The starting design is a 68-residue minibinder whose two helices lie against the chemotaxis protein CheW from Rhizobium meliloti.

Target sequence: MTNAAKHLTNGGRELIAFRVGDQEFCVNIMAVREIRGWTPATPMPHAPAYVLGVINLRGAVLPIVDFSARLGMKAAEPTVRHVIIVAQVKSRVVGLLVDAVSDILTVSDRDIQPTPDIASDFERSFARGVLAIEGRMICLVELDSVFPSEEREAA

Starting design: SEEELRAALARYQRLVMRDFRVIRDEIKRLNEAKEPKDWEMWMRKIKDTHRAFVRHFENYFAVERALQ

Predicted complex (target, then binder):
Amino acid sequence: MTNAAKHLTNGGRELIAFRVGDQEFCVNIMAVREIRGWTPATPMPHAPAYVLGVINLRGAVLPIVDFSARLGMKAAEPTVRHVIIVAQVKSRVVGLLVDAVSDILTVSDRDIQPTPDIASDFERSFARGVLAIEGRMICLVELDSVFPSEEREAA
Amino acid sequence: SEEELRAALARYQRLVMRDFRVIRDEIKRLNEAKEPKDWEMWMRKIKDTHRAFVRHFENYFAVERALQ
């Protein structure tokens, strides 16, 4: 669906950028419901290994995904300096644990390049595109790809 | 009226752009914070400003739809 940000920024998009390790990622800020510091999640039996547990956010229970582990990178060791980005796609709401928020950006559709043909199948599975802005390479994340596909199995 | 909706649209656009700039500064301050209590303060500011940003953005979008 067309992002409302396009209408406000002369066809641009507002993105929140964040870091995991030495890599930078971003998502459309309109998909972000809250940005908060890490708090321990309540473990869930039978959840995928990349799900740290659940938290209660204003009466709603949502899973917390270790973003690093979800992408096949080294699992995070959460600290009080880690950040949770609460993101929503359609009716699904998930907290993404990341190392830090790094920026908030306005970009145009022209700034978003396709994932390179030589990118691995793994990289293609979670990227909507790539930004090369101000000397930074930032991966635009496909949120559906990083949300737990087996949430219905966590009971 | 249409004039009232257009004025609201302009106002929410300005608020969204201001919130955007404020969040960007708050992120820089968060990442520069050395003391835990300062980090927590900037994190709270980011949370609050982002909440306002979302509200202003949603209102902008609602007004835009009403004009179409």
């Amino acid at each position: 669906m067309t992002n409302a940000a396009k209408h406000l920024t002369n066809g641009g998009r507002e993105l929140i950028a964040f870091r995991v390790g030495d890599q930078e990622f971003c998502v459309n800020i309109m998909a972000v419901r809250e940005i908060r510091g890490w708090t321990p999640a309540t473990p869930m039996p039978h959840a995928p290994a990349y799900v740290l547990g659940v938290i209660n956010l204003r009466g709603a229970v949502l899973p917390i995904v270790d973003f690093s582990a979800r992408l096949g990178m080294k699992a995070a060791e959460p600290t009080v300096r880690h950040v949770i980005i609460v993101a929503q796609v359609k009716s699904r709401v998930v907290g993404l644990l990341v190392d830090a928020v790094s920026d908030i950006l306005t970009v145009s559709d022209r700034d978003i390049q396709p994932t390179p043909d030589i990118a691995s199948d793994f990289e293609r599975s979670f990227a909507r595109g790539v930004l090369a802005i101000e000397g930074r390479m930032i991966c635009l994340v496909e949120l559906d790809s990083v949300f737990p596909s087996e949430e219905r199995e966590a009971a | 009226s249409e004039e009232e909706l257009r004025a609201a649209l302009a106002r929410y656009q300005r608020l969204v752009m201001r919130d955007f700039r404020v969040i960007r500064d708050e992120i820089k301050r968060l990442n520069e914070a050395k003391e835990p209590k300062d980090w927590e303060m900037w994190m709270r500011k980011i949370k609050d400003t982002h909440r306002a940003f979302v509200r202003h953005f949603e209102n902008y979008f609602a007004v835009e739809r009403a004009l179409q």

Binder helix 1 runs from target L8 to the strand around target V101 to I104. Helix 2 follows the strand from target R33 to G37 and extends to the helical residues I29, M30, A4 and L8. The binder's connecting loop meets target R81. All structures and binding outcomes here are computed, and none has been measured. Each design is compared with the parent, meaning the best design so far.

## Design 1: R24K

Binder R24, in helix 1, rests against target I104. Is the R24K variant a stronger or weaker binder than the parent?

Prediction: Neither, it is about on par. K24 keeps the I104 contact, hydrogen-bonds to that residue's backbone and forms a salt bridge with target D103. One long, positive side chain seems to stand in for another, and the parent stays.

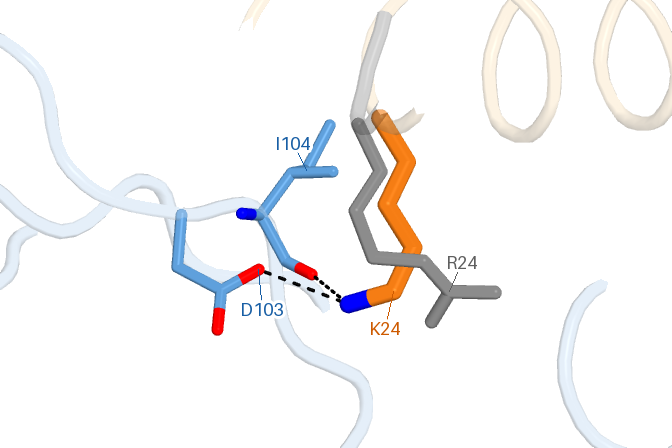
R24K beside target D103 and I104, with the old side chain in gray, the new one in orange and target residues in blue. Throughout, dashed lines are the polar contacts of just the one model drawn; the text goes by what most predictions agree on, which may be fewer bonds.

## Design 2: F57Y

Binder F57, in helix 2, contacts target A4, L8 and M30. What does F57Y do to the strength of the complex?

Prediction: It strengthens it. Y57 hydrogen-bonds to target E14 and the L8 backbone while lying against T9, E14 and M30. The added hydroxyl probably helps by reaching polar partners while the ring still covers nonpolar surface. F57Y is carried forward.

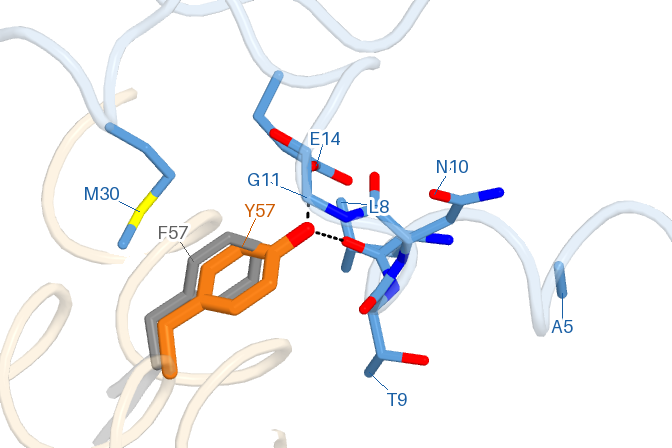
F57Y with nearby target residues, including L8, T9, E14 and M30.

## Design 3: R24K

In the parent carrying Y57, binder R24 still leans on target I104. Is binding lost with R24K?

Prediction: No, it is preserved. K24 again pairs with target D103 and bonds to the I104 backbone, while binder Y57 loses its hydrogen bond to target E14. The gains and losses may cancel, and the mutation is not kept.

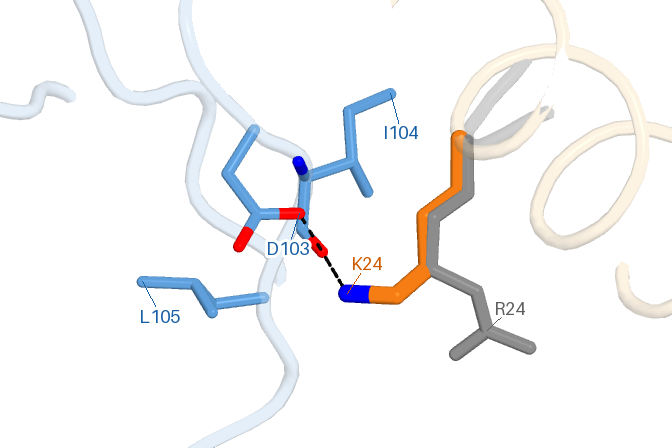
R24K next to target D103, I104 and L105.

## Design 4: Y60Q

Binder Y60, late in helix 2, touches target T9 and hydrogen-bonds to it. Could Y60Q boost affinity for the target?

Prediction: No, binding likely stays level. Q60 only grazes target L8, and binder L9 and Q13 pick up contacts with target T2 and A4, respectively. The ring appears dispensable when a neutral polar group replaces it. The parent retains Y60.

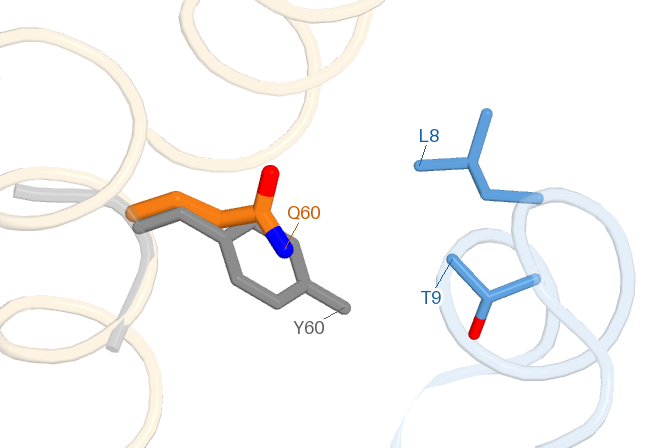
Y60Q near target L8 and T9.

## Design 5: H50F

Binder H50, midway along helix 2, sits against target I29 and V32 through I35, with a hydrogen bond to the V32 backbone. What is the call on H50F: keep, cut or indifferent?

Prediction: Keep, as binding improves slightly. F50 covers the same residues without the hydrogen bond. A nonpolar ring plausibly suits target I29, V32 and I35, although helix 1 contacts also rearrange, so the source of the small gain is uncertain. H50F joins the parent.

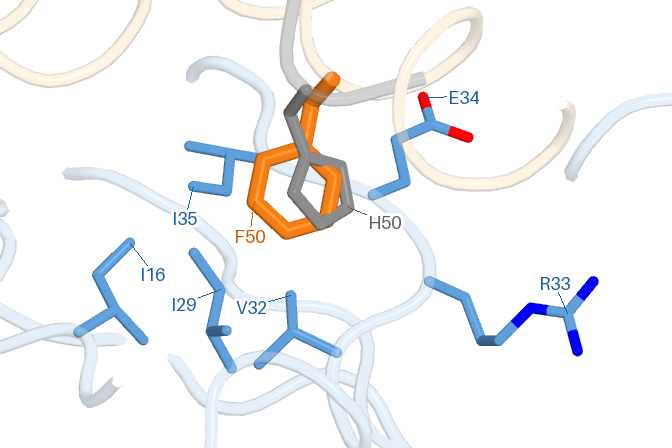
H50F among target I16, I29 and V32 through I35.

## Design 6: R24K

With F50 and Y57 in place, binder R24 touches target I104 and forms a salt bridge with D103. Does R24K make a stronger or weaker binder than this parent?

Prediction: Neither, the two are about level. K24 preserves both interactions and adds a hydrogen bond to the target I104 backbone. Either positive residue seems able to serve the nearby aspartate, and R24 stays.

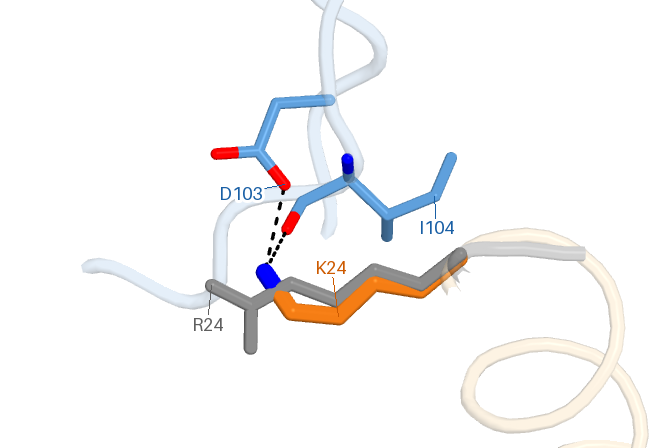
R24K alongside target D103 and I104.

## Design 7: F20L

Binder F20, in helix 1, lies against target E14 and I29. How does F20L affect the strength of the complex?

Prediction: It strengthens it slightly. L20 touches the same pair, and binder M17 gains a contact with target T9. A smaller hydrophobic side chain may fit more easily, though the contacts offer little explanation. F20L is carried forward.

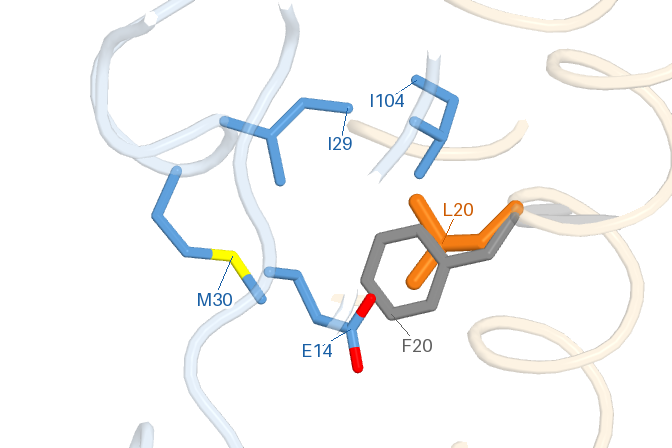
F20L with target E14, I29, M30 and I104.

## Design 8: F53I

Binder F53, in helix 2, covers target I29 and M30. Is binding lost with F53I?

Prediction: No, it holds about steady. I53 makes only glancing contact with target I29, but binder F50 now reaches target I16, and binder K47 forms a salt bridge with target E34. Such adjustments may offset the missing ring. The parent keeps F53.

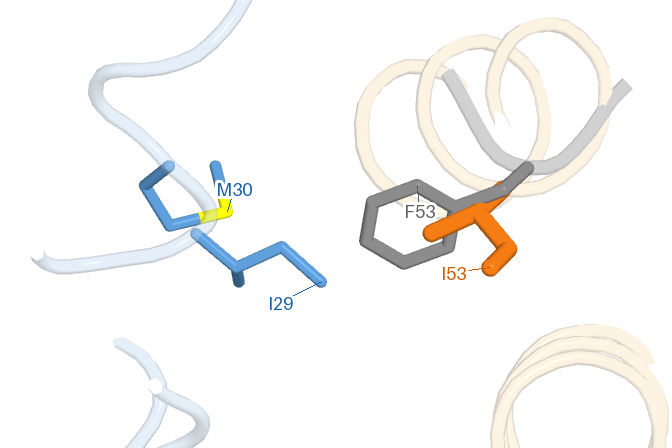
F53I beside target I29 and M30.

## Design 9: Q13Y

Binder Q13, in helix 1, touches target L8 and hydrogen-bonds to N10 and the backbones of H7 and L8. Could Q13Y raise affinity?

Prediction: No, it likely stays about the same. Y13 rests against target K6, H7 and L8 without those hydrogen bonds. The ring's broad surface may make up for the lost polar contacts. The parent is unchanged.

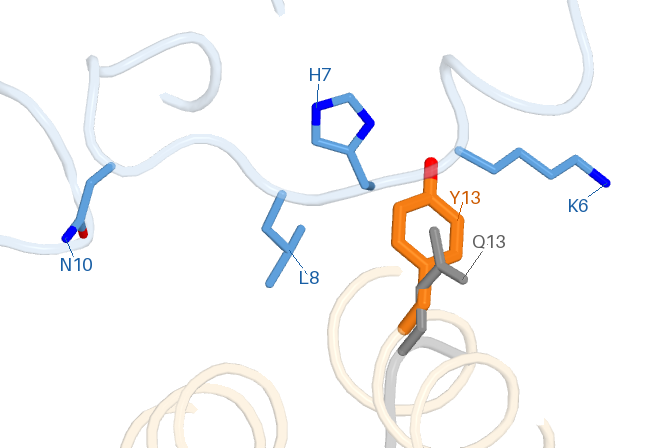
Q13Y with target K6, H7, L8 and N10.

## Design 10: Y60E

In the current parent, binder Y60 rests on target L8. Is Y60E one to keep, one to cut, or indifferent?

Prediction: Cut, as binding worsens. The binder shifts on the target, with E60 touching target A5 and making a backbone hydrogen bond to N3. Binder Q13 loses its hydrogen bonds to target H7, L8 and N10. Since the similarly sized glutamine is tolerated in an earlier parent, the negative charge is a likelier cause than loss of the ring.

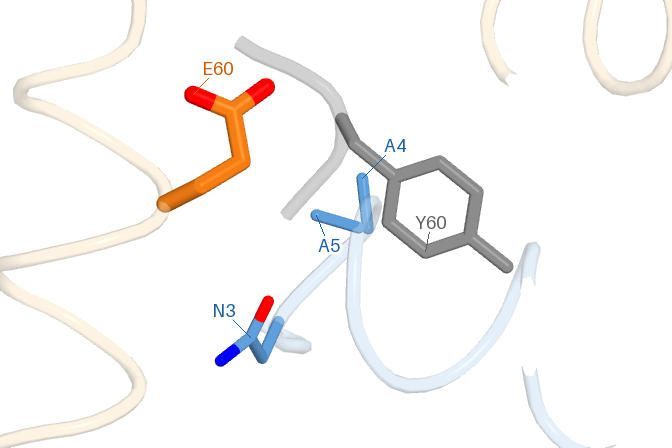
Y60E near target N3, A4 and A5, with the old binder laid onto the new pose.

## Design 11: A33W

Binder A33, in the loop, hydrogen-bonds through its backbone to target R81. Is the A33W variant a stronger or weaker binder than the parent?

Prediction: Neither, it is roughly equal. W33 lies against target R81 in place of the hydrogen bond. The loop seems to have room for bulk without profiting from it, and A33 stays.

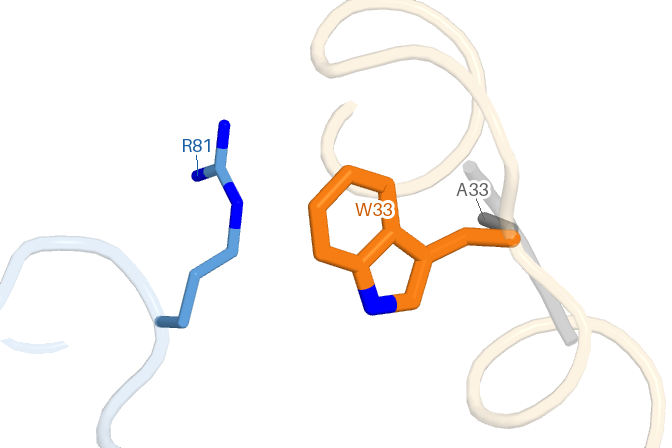
A33W next to target R81.

## Design 12: W39Q

Binder W39, early in helix 2, nestles against the target loop residues V80 and R81. What does W39Q do to the strength of the complex?

Prediction: It weakens it greatly. Q39 hydrogen-bonds to target R81 but gives up the packing against that loop. Binder A33 also loses its bond to target R81, and binder M43 its contact with target I35. The large indole ring probably anchors this end of the interface in a way that a flexible amide cannot. W39 is retained.

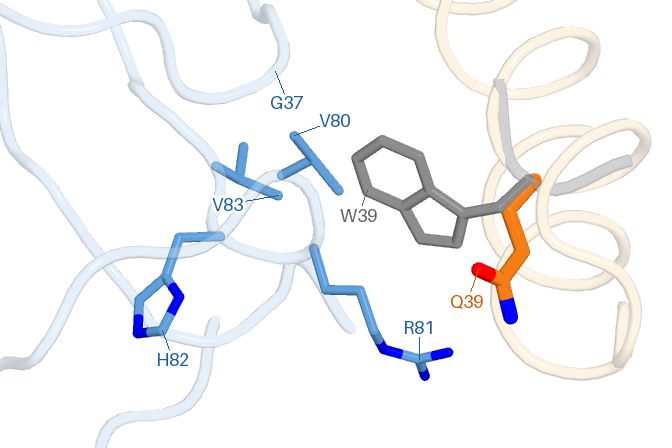
W39Q with target G37 and V80 through V83.

## Design 13: L20H

Binder L20 contacts target E14 and I29 from helix 1. Is binding lost with L20H?

Prediction: Yes, binding declines. H20 hydrogen-bonds to target E14 and the I104 backbone and touches I104 and L105, but leaves I29. Binder Q13 also loses its bonds to target H7 and L8. The new bonds may not repay the cost of drawing a polar ring out of water. The parent keeps L20.

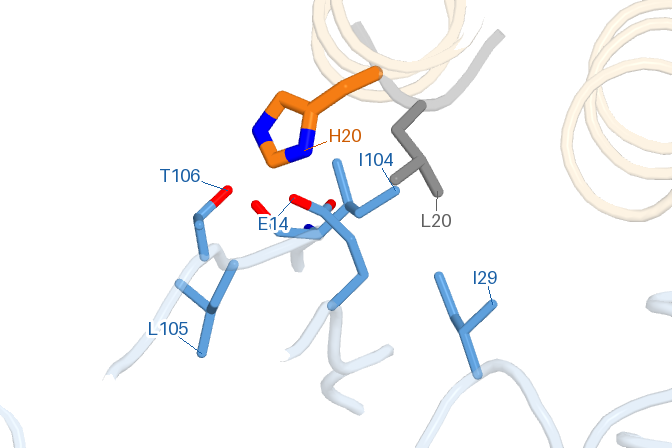
L20H among target E14, I29, I104, L105 and T106.

## Design 14: F50H

Binder F50 lies across target I29 and V32 through I35. Could F50H, which restores the starting residue, boost affinity?

Prediction: No, binding likely stays level. H50 covers the same patch and regains the hydrogen bond to the target V32 backbone. Phenylalanine's earlier edge therefore looks marginal or dependent on the surrounding sequence. F50 remains in the parent.

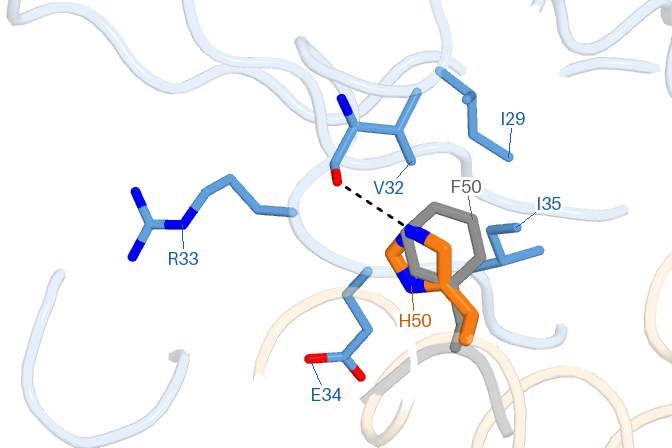
F50H against target I29 and V32 through I35.

## Design 15: L20R

Binder L20 sits against both the acidic E14 and the nonpolar I29 of the target. What is the call on L20R: keep, cut or indifferent?

Prediction: Cut, as binding worsens. R20 forms a salt bridge with target E14 but gives up I29, and binder Q13 again loses its bonds to target H7 and L8. As with histidine, a polar interaction seems a poor trade for hydrophobic contact here.

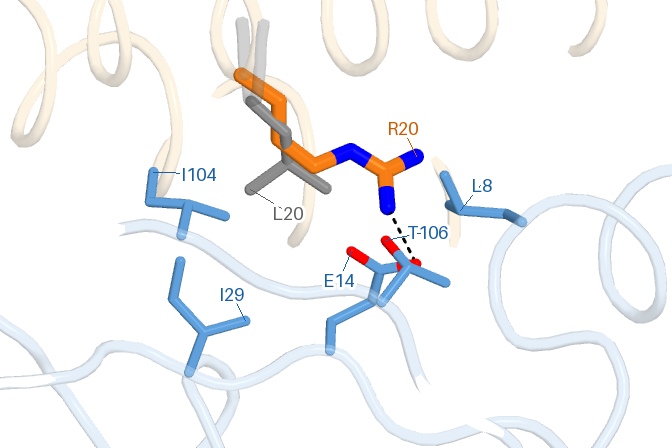
L20R with target L8, E14, I29, I104 and T106.

## The best design and what CheW favors

Design 7, which carries F20L, H50F and F57Y, is the best overall. It is predicted to bind far better than the starting design, and its interface is modelled with confidence.

Final sequence: SEEELRAALARYQRLVMRDLRVIRDEIKRLNEAKEPKDWEMWMRKIKDTFRAFVRHYENYFAVERALQ

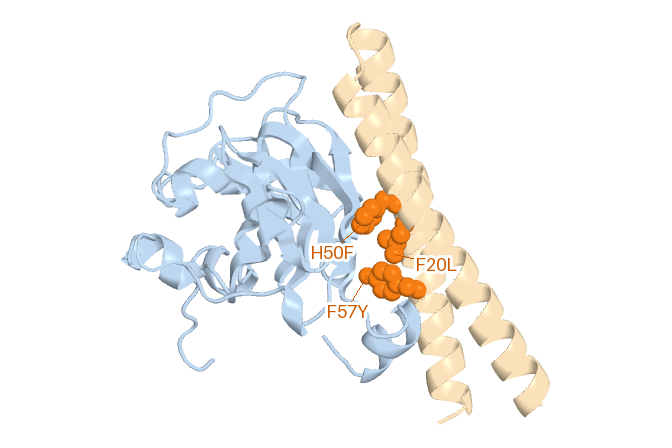
The whole final complex, with the target in pale blue, the binder in pale orange and the side chains changed by F20L, H50F and F57Y as orange spheres.

The predictions favor a largely hydrophobic binder face with a few well-placed polar groups. On helix 2, they favor tryptophan at 39 against target V80 and R81, and tyrosine over phenylalanine at 57 beside target M30. The tyrosine's partners vary between models: in the final complex it hydrogen-bonds to target R33 and the M30 backbone. Either tested ring serves at binder position 50, with at most a slight preference for phenylalanine.

On helix 1, the predictions favor a nonpolar residue at 20 beside target I29, with leucine slightly ahead of phenylalanine. Arginine and lysine do about equally well at binder position 24, near target D103. Binder I23, I27, M43 and I46 add hydrophobic contact along the target's strands, though no mutation tests them, and Q13Y, A33W, F53I and Y60Q each leave predicted binding level.

The changes to avoid in the binder are glutamine at 39 above all, histidine or arginine at 20, and glutamate at 60. Each makes a new hydrogen bond or salt bridge, yet each gives up a nonpolar contact and is predicted to bind more weakly.